Shaping a nanobody against a Tetrahymena oxalate/formate antiporter

A leucine ends the target chain, its greasy side chain lying beside short helices and an exposed strand. Together these form the site for a nanobody designed against a sequence, possibly a single domain, from the oxalate/formate antiporter protein of Tetrahymena thermophila. All structures and binding outcomes here are computed, and none has been measured.

Target sequence: MIQQIKKYNNLEEFKSSSLLSHQVLHIDLQESQMGDEDASGLGSALANCINLSNLTLDLSNNQIGDEGASGLGSALANCINLSNLTLYLQQKQFICFGL

Starting nanobody: QVQLVESGGGVVQPGRSLRLSCAASGSITSIDEMGWYRQAPGKQRELVASIIVGNGVTNYADSVKGRFTISRDNSKNTMYLQMNSLKPEDTAVYYCYAWIPIGRTPDRVTLKKYWGQGTQVTVSS

The two are predicted to dock like this:
Amino acid sequence: MIQQIKKYNNLEEFKSSSLLSHQVLHIDLQESQMGDEDASGLGSALANCINLSNLTLDLSNNQIGDEGASGLGSALANCINLSNLTLYLQQKQFICFGL
Amino acid sequence: QVQLVESGGGVVQPGRSLRLSCAASGSITSIDEMGWYRQAPGKQRELVASIIVGNGVTNYADSVKGRFTISRDNSKNTMYLQMNSLKPEDTAVYYCYAWIPIGRTPDRVTLKKYWGQGTQVTVSS
Repeated sequence: MIQQIKKYNNLEEFKSSSLLSHQVLHIDLQESQMGDEDASGLGSALANCINLSNLTLDLSNNQIGDEGASGLGSALANCINLSNLTLYLQQKQFICFGL
Repeated sequence: QVQLVESGGGVVQPGRSLRLSCAASGSITSIDEMGWYRQAPGKQRELVASIIVGNGVTNYADSVKGRFTISRDNSKNTMYLQMNSLKPEDTAVYYCYAWIPIGRTPDRVTLKKYWGQGTQVTVSS
């Protein structure tokens, strides 16, 4: 069954949304001046999206370091229903994300 | 087109060890991440351990840290979970998974997750 795609371009708006309701999620946070603390908040919110099956996440052109990227990867493991993941990152950050 | 097959489960007494294996086969160009989830009766599936292939970084659930070790054999596309000092709380069906890229460019990756069928681990006195 295909569900409605939910789209966010603001981290705080996403964090305050109905996290359990998201099945197909597009988050565009490119050029949002995100650091490791912001990445941690994003990860915590995503970990609560336990029904999420498809995620597109654009984090390009931010200030997320190796620790923040690794923490995001760990948080996505809690999305047990996630089967499709599209990530936009700078080449260097793919290595840190383990991808 | 990708198949993951777990093996090594069984019934053991508390304090004993088991080693689980997950063999990946099929049309696989690369694997970005592999790991293990478990599901106990009446509970949600939870992450046990993962390994990121590109940098070797591992992650473990707090409940298994110091007792379980995840490792890989690149030559056989096989991942292992060494489970030491097993407790009744570790009783569950263990599932391996792998994230496999279906598209990659310098600034984007698209990954699909594949699951194994599960192997039962029972720890009882």

Numbering runs sequentially along each chain and follows no antibody scheme. Target residues are labelled as such, and all others belong to the nanobody.

Initially, the CDR3 loop lies alongside the target strand, with Asp107, Val109, Leu111 and Lys113 forming backbone hydrogen bonds to target Leu89, Leu87, Leu85 and Ser83, respectively. CDR1 reaches the terminal leucine, target Leu99. Each candidate is made from the working design, the best so far, and compared with it.

The first candidate is R108K+T110V, in CDR3. Arg108 rests against target Thr86 and Tyr88, and Thr110 hydrogen-bonds to target Thr86. For this variant, the interface is predicted to bind better, and it becomes the working design. Lys108 keeps arginine's partners, while Val110 trades the hydrogen bond for nonpolar contact. Valine retains threonine's strand-friendly branched shape, which may make the hydroxyl dispensable, but neither mutation can be credited alone.

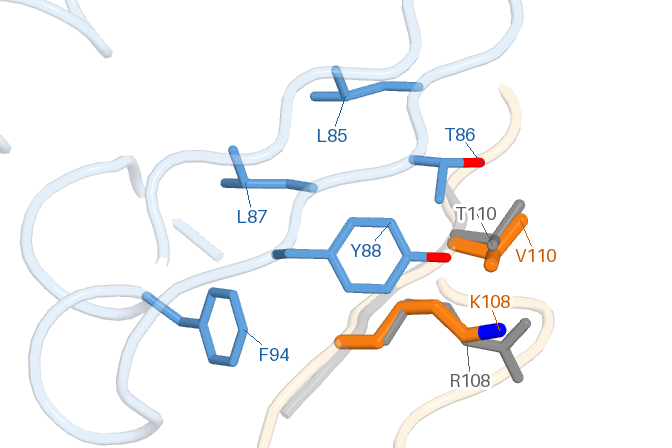
R108K+T110V near target Thr86 and Tyr88, with old side chains gray, new ones orange and target residues blue. These views use one predicted model apiece and draw its polar contacts as dashes; the description keeps to bonds found in a majority of the models.

Next comes D32F+L111M. Asp32, in CDR1, touches target Leu99, and Leu111 lies against target Leu85 and Leu99. The predicted effect on binding is strongly favorable, and both mutations are carried forward. Phe32 spreads across target Gly73, Phe97 and Leu99, while Met111 keeps its hold on target Leu85. An aromatic ring plausibly suits this oily patch better than a carboxylate, which is costly to strip of water.

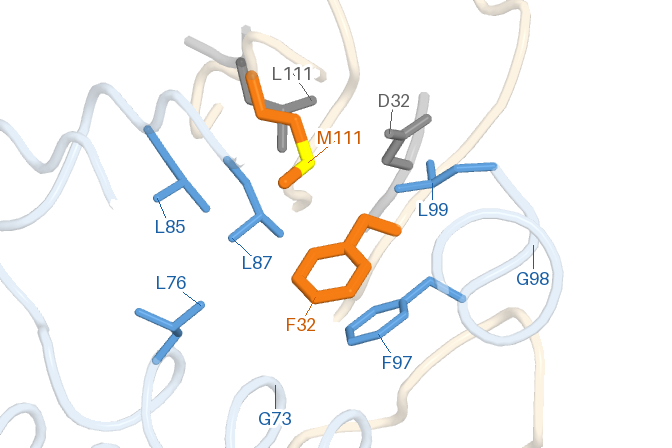
D32F+L111M among target Gly73, Leu85, Phe97 and Leu99.

F32G+M111G removes both those side chains, the ring on target Gly73, Phe97 and Leu99 and the methionine on target Leu85. With these mutations, the binder is expected to hold the target far less firmly. Gly32 only grazes the target's tail, and Gly111 retains just its backbone bond. Lost hydrophobic burial and added flexibility are likely causes, and the working design stands.

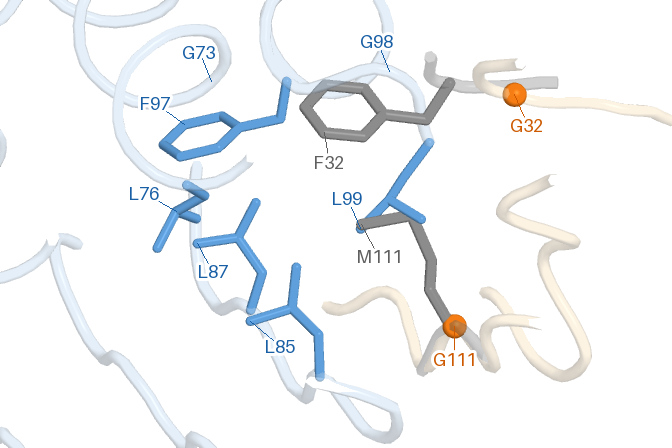
F32G+M111G near target Leu85, Phe97 and Leu99.

In R104K+V109Q, both mutations fall in CDR3. Arg104 leans on target Phe94 and hydrogen-bonds to the backbone of target Leu99, while Val109 nestles among target Leu87, Phe94 and Leu99. The modelled interface binds much worse, and the pair is dropped. Lys104 finds no lasting partner, and Gln109 keeps only the backbone bond. A polar amide probably fits this hydrophobic cluster poorly, although losing arginine's flat guanidinium group may also matter.

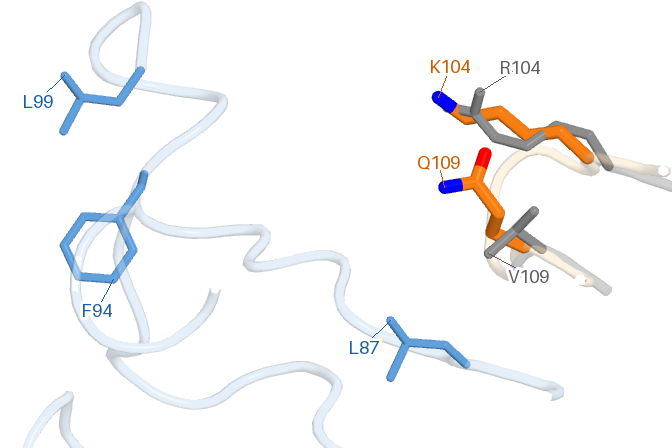
R104K+V109Q beside target Leu87, Phe94 and Leu99.

S30T+P106V changes Ser30, a CDR1 residue with no steady contact, and Pro106, which brushes target Gln91 and Phe94. The computed effect on binding is neutral, so neither is kept. Thr30 stays clear of the target and Val106 remains peripheral, suggesting that these modest substitutions leave little changed at the interface.

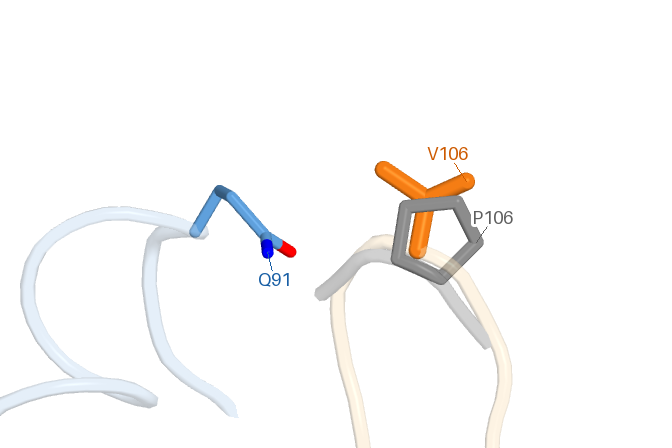
P106V near target Gln91.

S30T+E33W pairs the same mutation of the unengaged Ser30 with one at Glu33, which skims target Gly73, Ser74 and Ala77. The binder is predicted to hold the target about as firmly, and the working design stays. Trp33 reaches target Leu76, Leu85 and Leu99 and hydrogen-bonds to the backbone of target Phe97. However, Phe32 and Ile52 lose contacts on the target helix, so the bulky indole may displace as much as it adds.

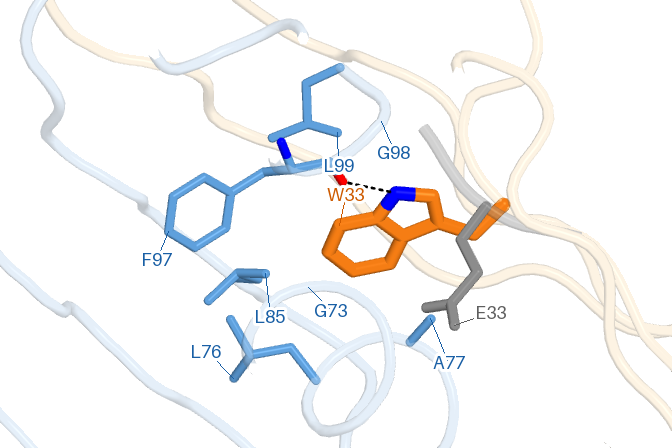
E33W among target Leu76, Leu85, Phe97 and Leu99.

F32L+N59I replaces the ring that covers target Gly73, Phe97 and Leu99, along with Asn59, a CDR2 residue against target Ser74. This interface is predicted to bind far worse and is set aside. Leu32 reaches only target Leu99, while Ile59 still meets target Ser74. Ile52 and Asn55 let go of target Ser70, and Arg104 leaves target Phe94, hinting at a wider shift that cannot be assigned to either mutation.

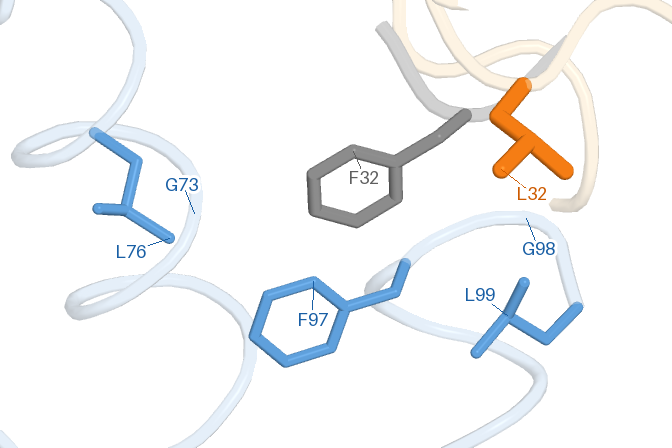
F32L near target Gly73, Phe97 and Leu99.

S30Q+G54P alters Ser30 and Gly54, in CDR1 and CDR2, neither of which steadily touches the target. The expected effect on binding is neutral, and the pair is not adopted. Gln30 hydrogen-bonds to the backbone of target Gly98, and Pro54 settles against that residue. Such contacts at the rim may gain little over contact with water.

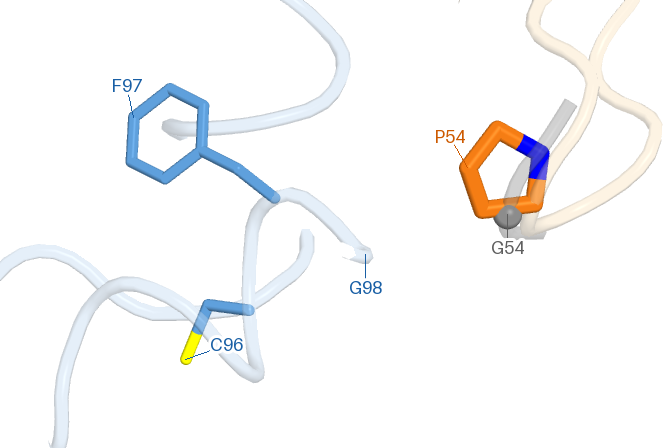
G54P beside target Cys96, Phe97 and Gly98.

K108V+K112N concerns Lys108, lying on target Tyr88, and Lys112, glancing off target Ser83 and Asn84. In the model, the binder holds the target about as firmly, so the working design is unchanged. Val108 still meets target Tyr88, and Asn112 hydrogen-bonds to target Asn84. Neither positive charge appears essential on this face of the strand.

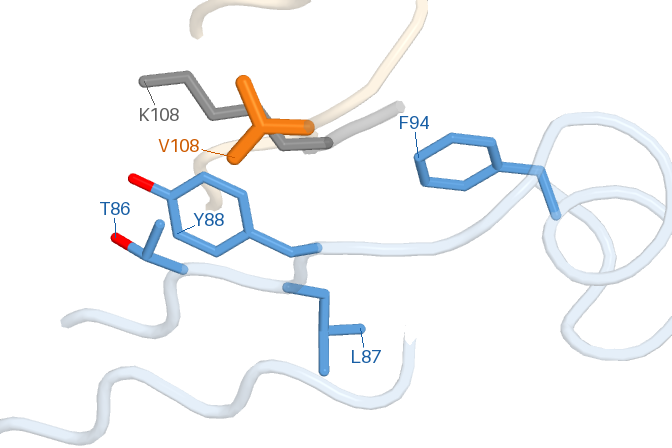
K108V beside target Thr86 and Tyr88.

F32L+W99Y again shrinks the ring on target Gly73, Phe97 and Leu99, and also changes Trp99, which spans target Leu82 through Leu85 from CDR3. The predicted interface binds no differently, and neither mutation is kept. Leu32 now touches both target Phe97 and Leu99, while Tyr99 contacts target Leu76 and Leu82 and hydrogen-bonds to the former's backbone. Leucine can thus serve at position 32 in some settings, so the earlier loss may reflect N59I, or Tyr99 may compensate here.

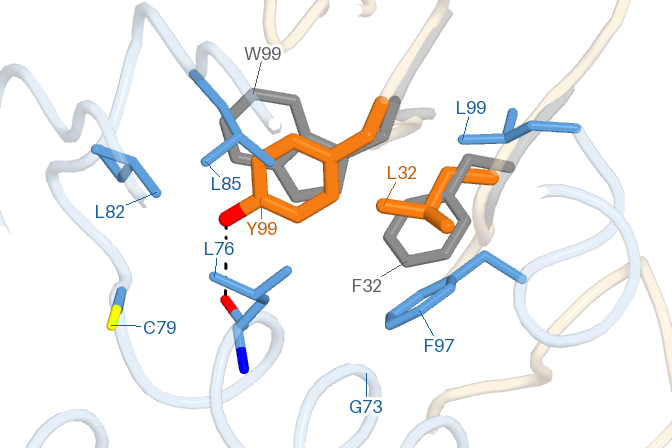
F32L+W99Y near target Leu76, Leu82, Phe97 and Leu99.

V109Y+M111V changes Val109, among target Leu87, Phe94 and Leu99, and Met111, on target Leu85. The computed effect on binding is strongly detrimental, and the candidate is discarded. Both backbone bonds survive, but Tyr109 no longer sits against target Leu87, nor Val111 against target Leu85. Tyrosine may be too large for its niche and valine too short to reach.

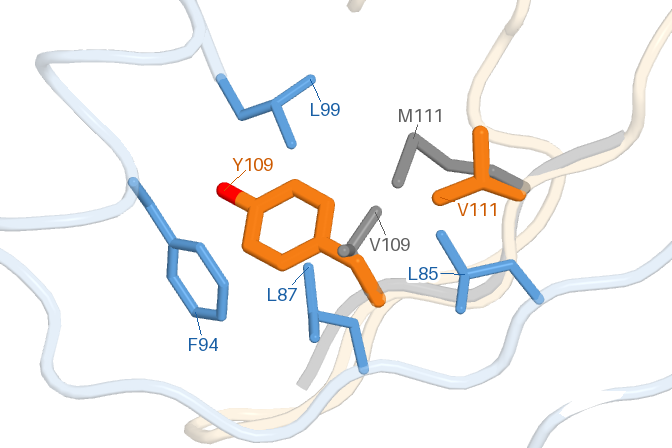
V109Y+M111V facing target Leu85, Leu87, Phe94 and Leu99.

N55G+K108G removes the hydrogen bond from Asn55, in CDR2, to target Ser70, and the side chain resting on target Tyr88. The binder is expected to hold the target about as firmly, and the working design remains. The glycines make only fleeting contact, and Val109 slips off target Leu87, although Ile52 gains target Phe97. Both deleted side chains seem to contribute little, unless that gain masks their loss.

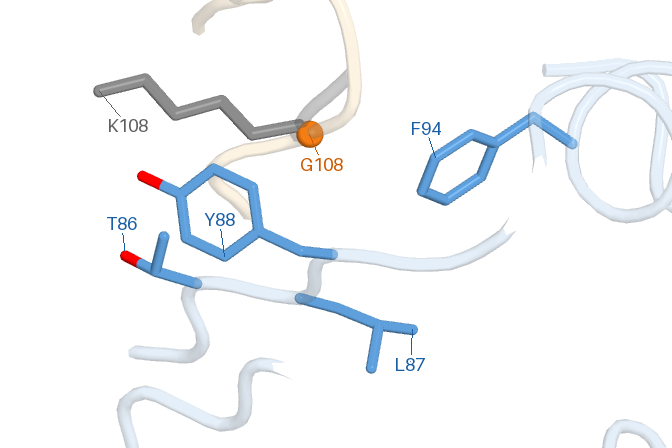
K108G near target Leu87, Tyr88 and Phe94.

N55Q+W99Q again changes the partner of target Ser70, together with the indole covering target Leu82 through Leu85. The modelled interface binds much the same, so the pair is passed over. Gln55 bonds instead to the backbone of target Cys96, and Gln99 scarcely reaches the target. The contacts do not explain why losing so broad a ring costs so little.

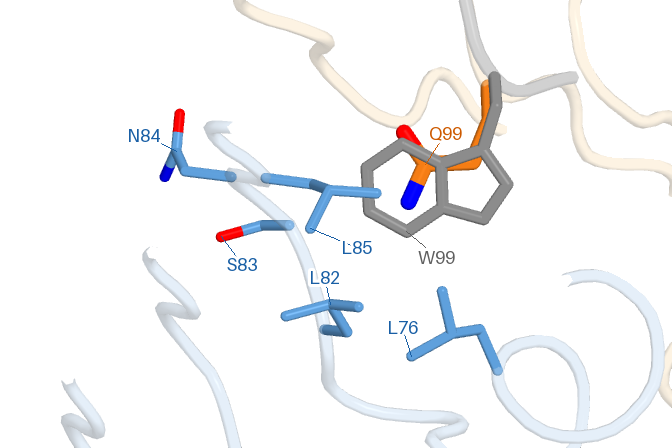
W99Q near target Leu82, Ser83, Asn84 and Leu85.

S30I+V110I enlarges Ser30, which lacks a steady partner, and Val110, now only brushing target Leu85 and Thr86. The predicted effect on binding is neutral, and neither is retained. Ile30 touches target Leu99, while Ile110 stays as marginal as valine. Extra hydrophobic bulk probably remains too exposed at these positions to help.

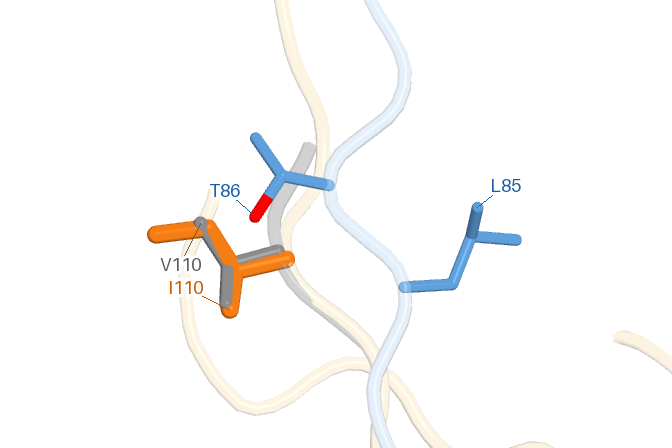
V110I beside target Leu85 and Thr86.

V110P+K113L changes the lightly engaged Val110 and also Lys113, which pairs with target Ser83 and hydrogen-bonds to the backbones of target Cys79, Ile80 and Leu82. The binder is predicted to hold the target far less firmly, and the pair is rejected. No reliable bound arrangement emerges, so the new contacts are unknown. Proline could distort the paired strand, and leucine cannot replace lysine's side-chain hydrogen bonds.

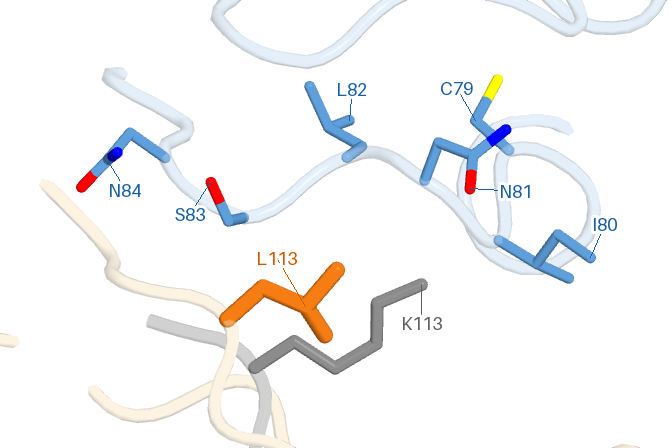
K113L near target Cys79, Ile80, Leu82 and Ser83.

E33M+D107P replaces two acidic residues: Glu33, skimming the target helix around Ala77, and Asp107, whose backbone bonds to target Leu89. The computed interface binds better, and this becomes the working design. Met33 lies against target Leu76 and Ala77, and Phe32 also gains target Leu76. Pro107 preserves the backbone bond, necessarily through its carbonyl. Flexible methionine may fill the space without tryptophan's crowding, and proline may steady the loop, though their shares are unresolved.

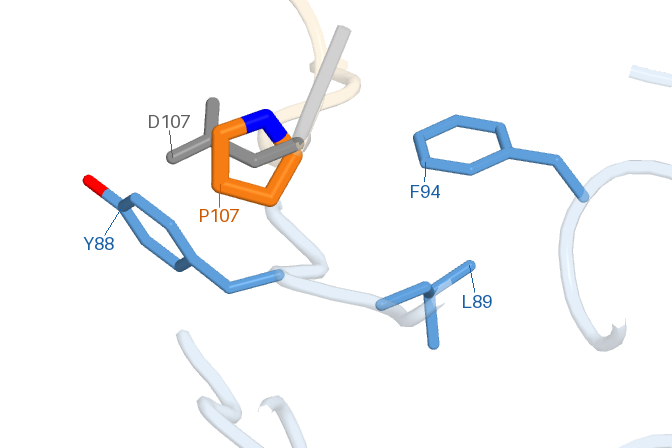
D107P beside target Tyr88, Leu89 and Phe94.

V109I+K113N changes the valine among target Leu87, Phe94 and Leu99 and the lysine bonded to target Cys79, Ile80, Leu82 and Ser83. The expected effect on binding is detrimental, so the working design stands. Ile109 loses side-chain contact with target Leu87, and Asn113 no longer reaches target Cys79 or Ile80. Either a tight fit at position 109 or a need for length at 113 could account for this.

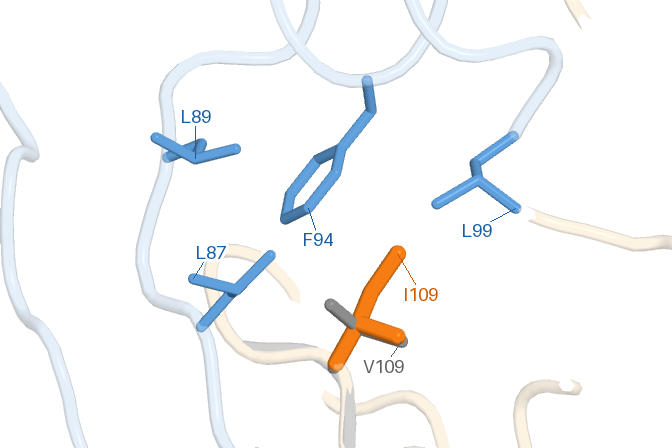
V109I among target Leu87, Phe94 and Leu99.

P107N+M111L alters Pro107, bonded to target Leu89, and Met111, which now touches target Leu85, Leu87 and Leu99. The binder is predicted to hold the target about as firmly, and the pair is not taken up. Asn107 and Leu111 reproduce those contacts. Their apparent interchangeability with proline and methionine suggests that the earlier gains owe more to Phe32 and Met33, though no single mutation tests this.

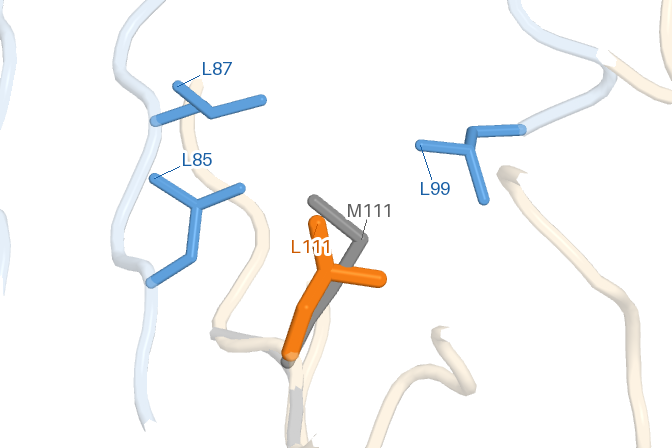
M111L against target Leu85, Leu87 and Leu99.

S50T+P107H changes Ser50, a CDR2 residue just reaching target Ala77, and Pro107, backbone partner of target Leu89. The modelled interface binds worse, and the candidate is dropped. Thr50 presses on target Ala77 and His107 keeps the backbone bond, but Phe32 loses target Leu76. The added methyl may nudge the helix away, although these contacts give no clear explanation.

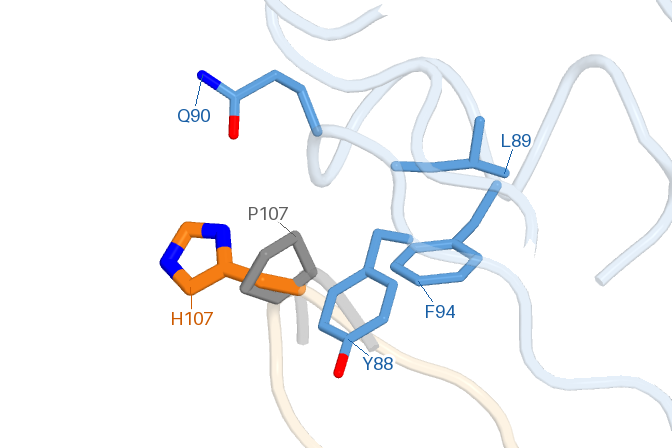
P107H near target Tyr88, Leu89, Gln90 and Phe94.

The best design overall carries D32F+E33M+D107P+R108K+T110V+L111M. It is predicted to bind far better than the starting nanobody, with a confidently modelled interface.

Final nanobody: QVQLVESGGGVVQPGRSLRLSCAASGSITSIFMMGWYRQAPGKQRELVASIIVGNGVTNYADSVKGRFTISRDNSKNTMYLQMNSLKPEDTAVYYCYAWIPIGRTPPKVVMKKYWGQGTQVTVSS

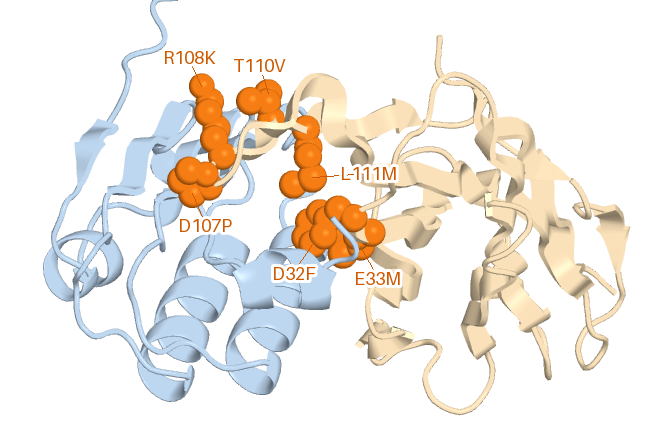
The whole final complex, with the target pale blue, the binder pale orange and side chains that differ from the start as orange spheres.

Against this target, the predictions favor a CDR3 paired backbone to backbone with target Ser83 through Leu89, with well-fitted hydrophobic side chains alongside. Position 109 does best with compact valine among target Leu87, Phe94 and Leu99, and position 111 with methionine or leucine, long enough to reach target Leu85. In CDR1, phenylalanine at 32 and methionine at 33 are favored over acidic residues for covering target Leu76, Ala77, Phe97 and Leu99. Lys113, bonded to the target's loop backbone, and Arg104, on target Phe94, are worth keeping. Positions 30, 55, 99 and 108 appear tolerant.

The predictions argue against stripping positions 32 and 111 to glycine, placing a polar or larger residue at 109, shortening 113, or putting proline at 110, mid-strand. Each warning rests on paired mutations, but together they favor preserving the strand pairing and filling the hydrophobic patch beside it over adding contacts at the rim.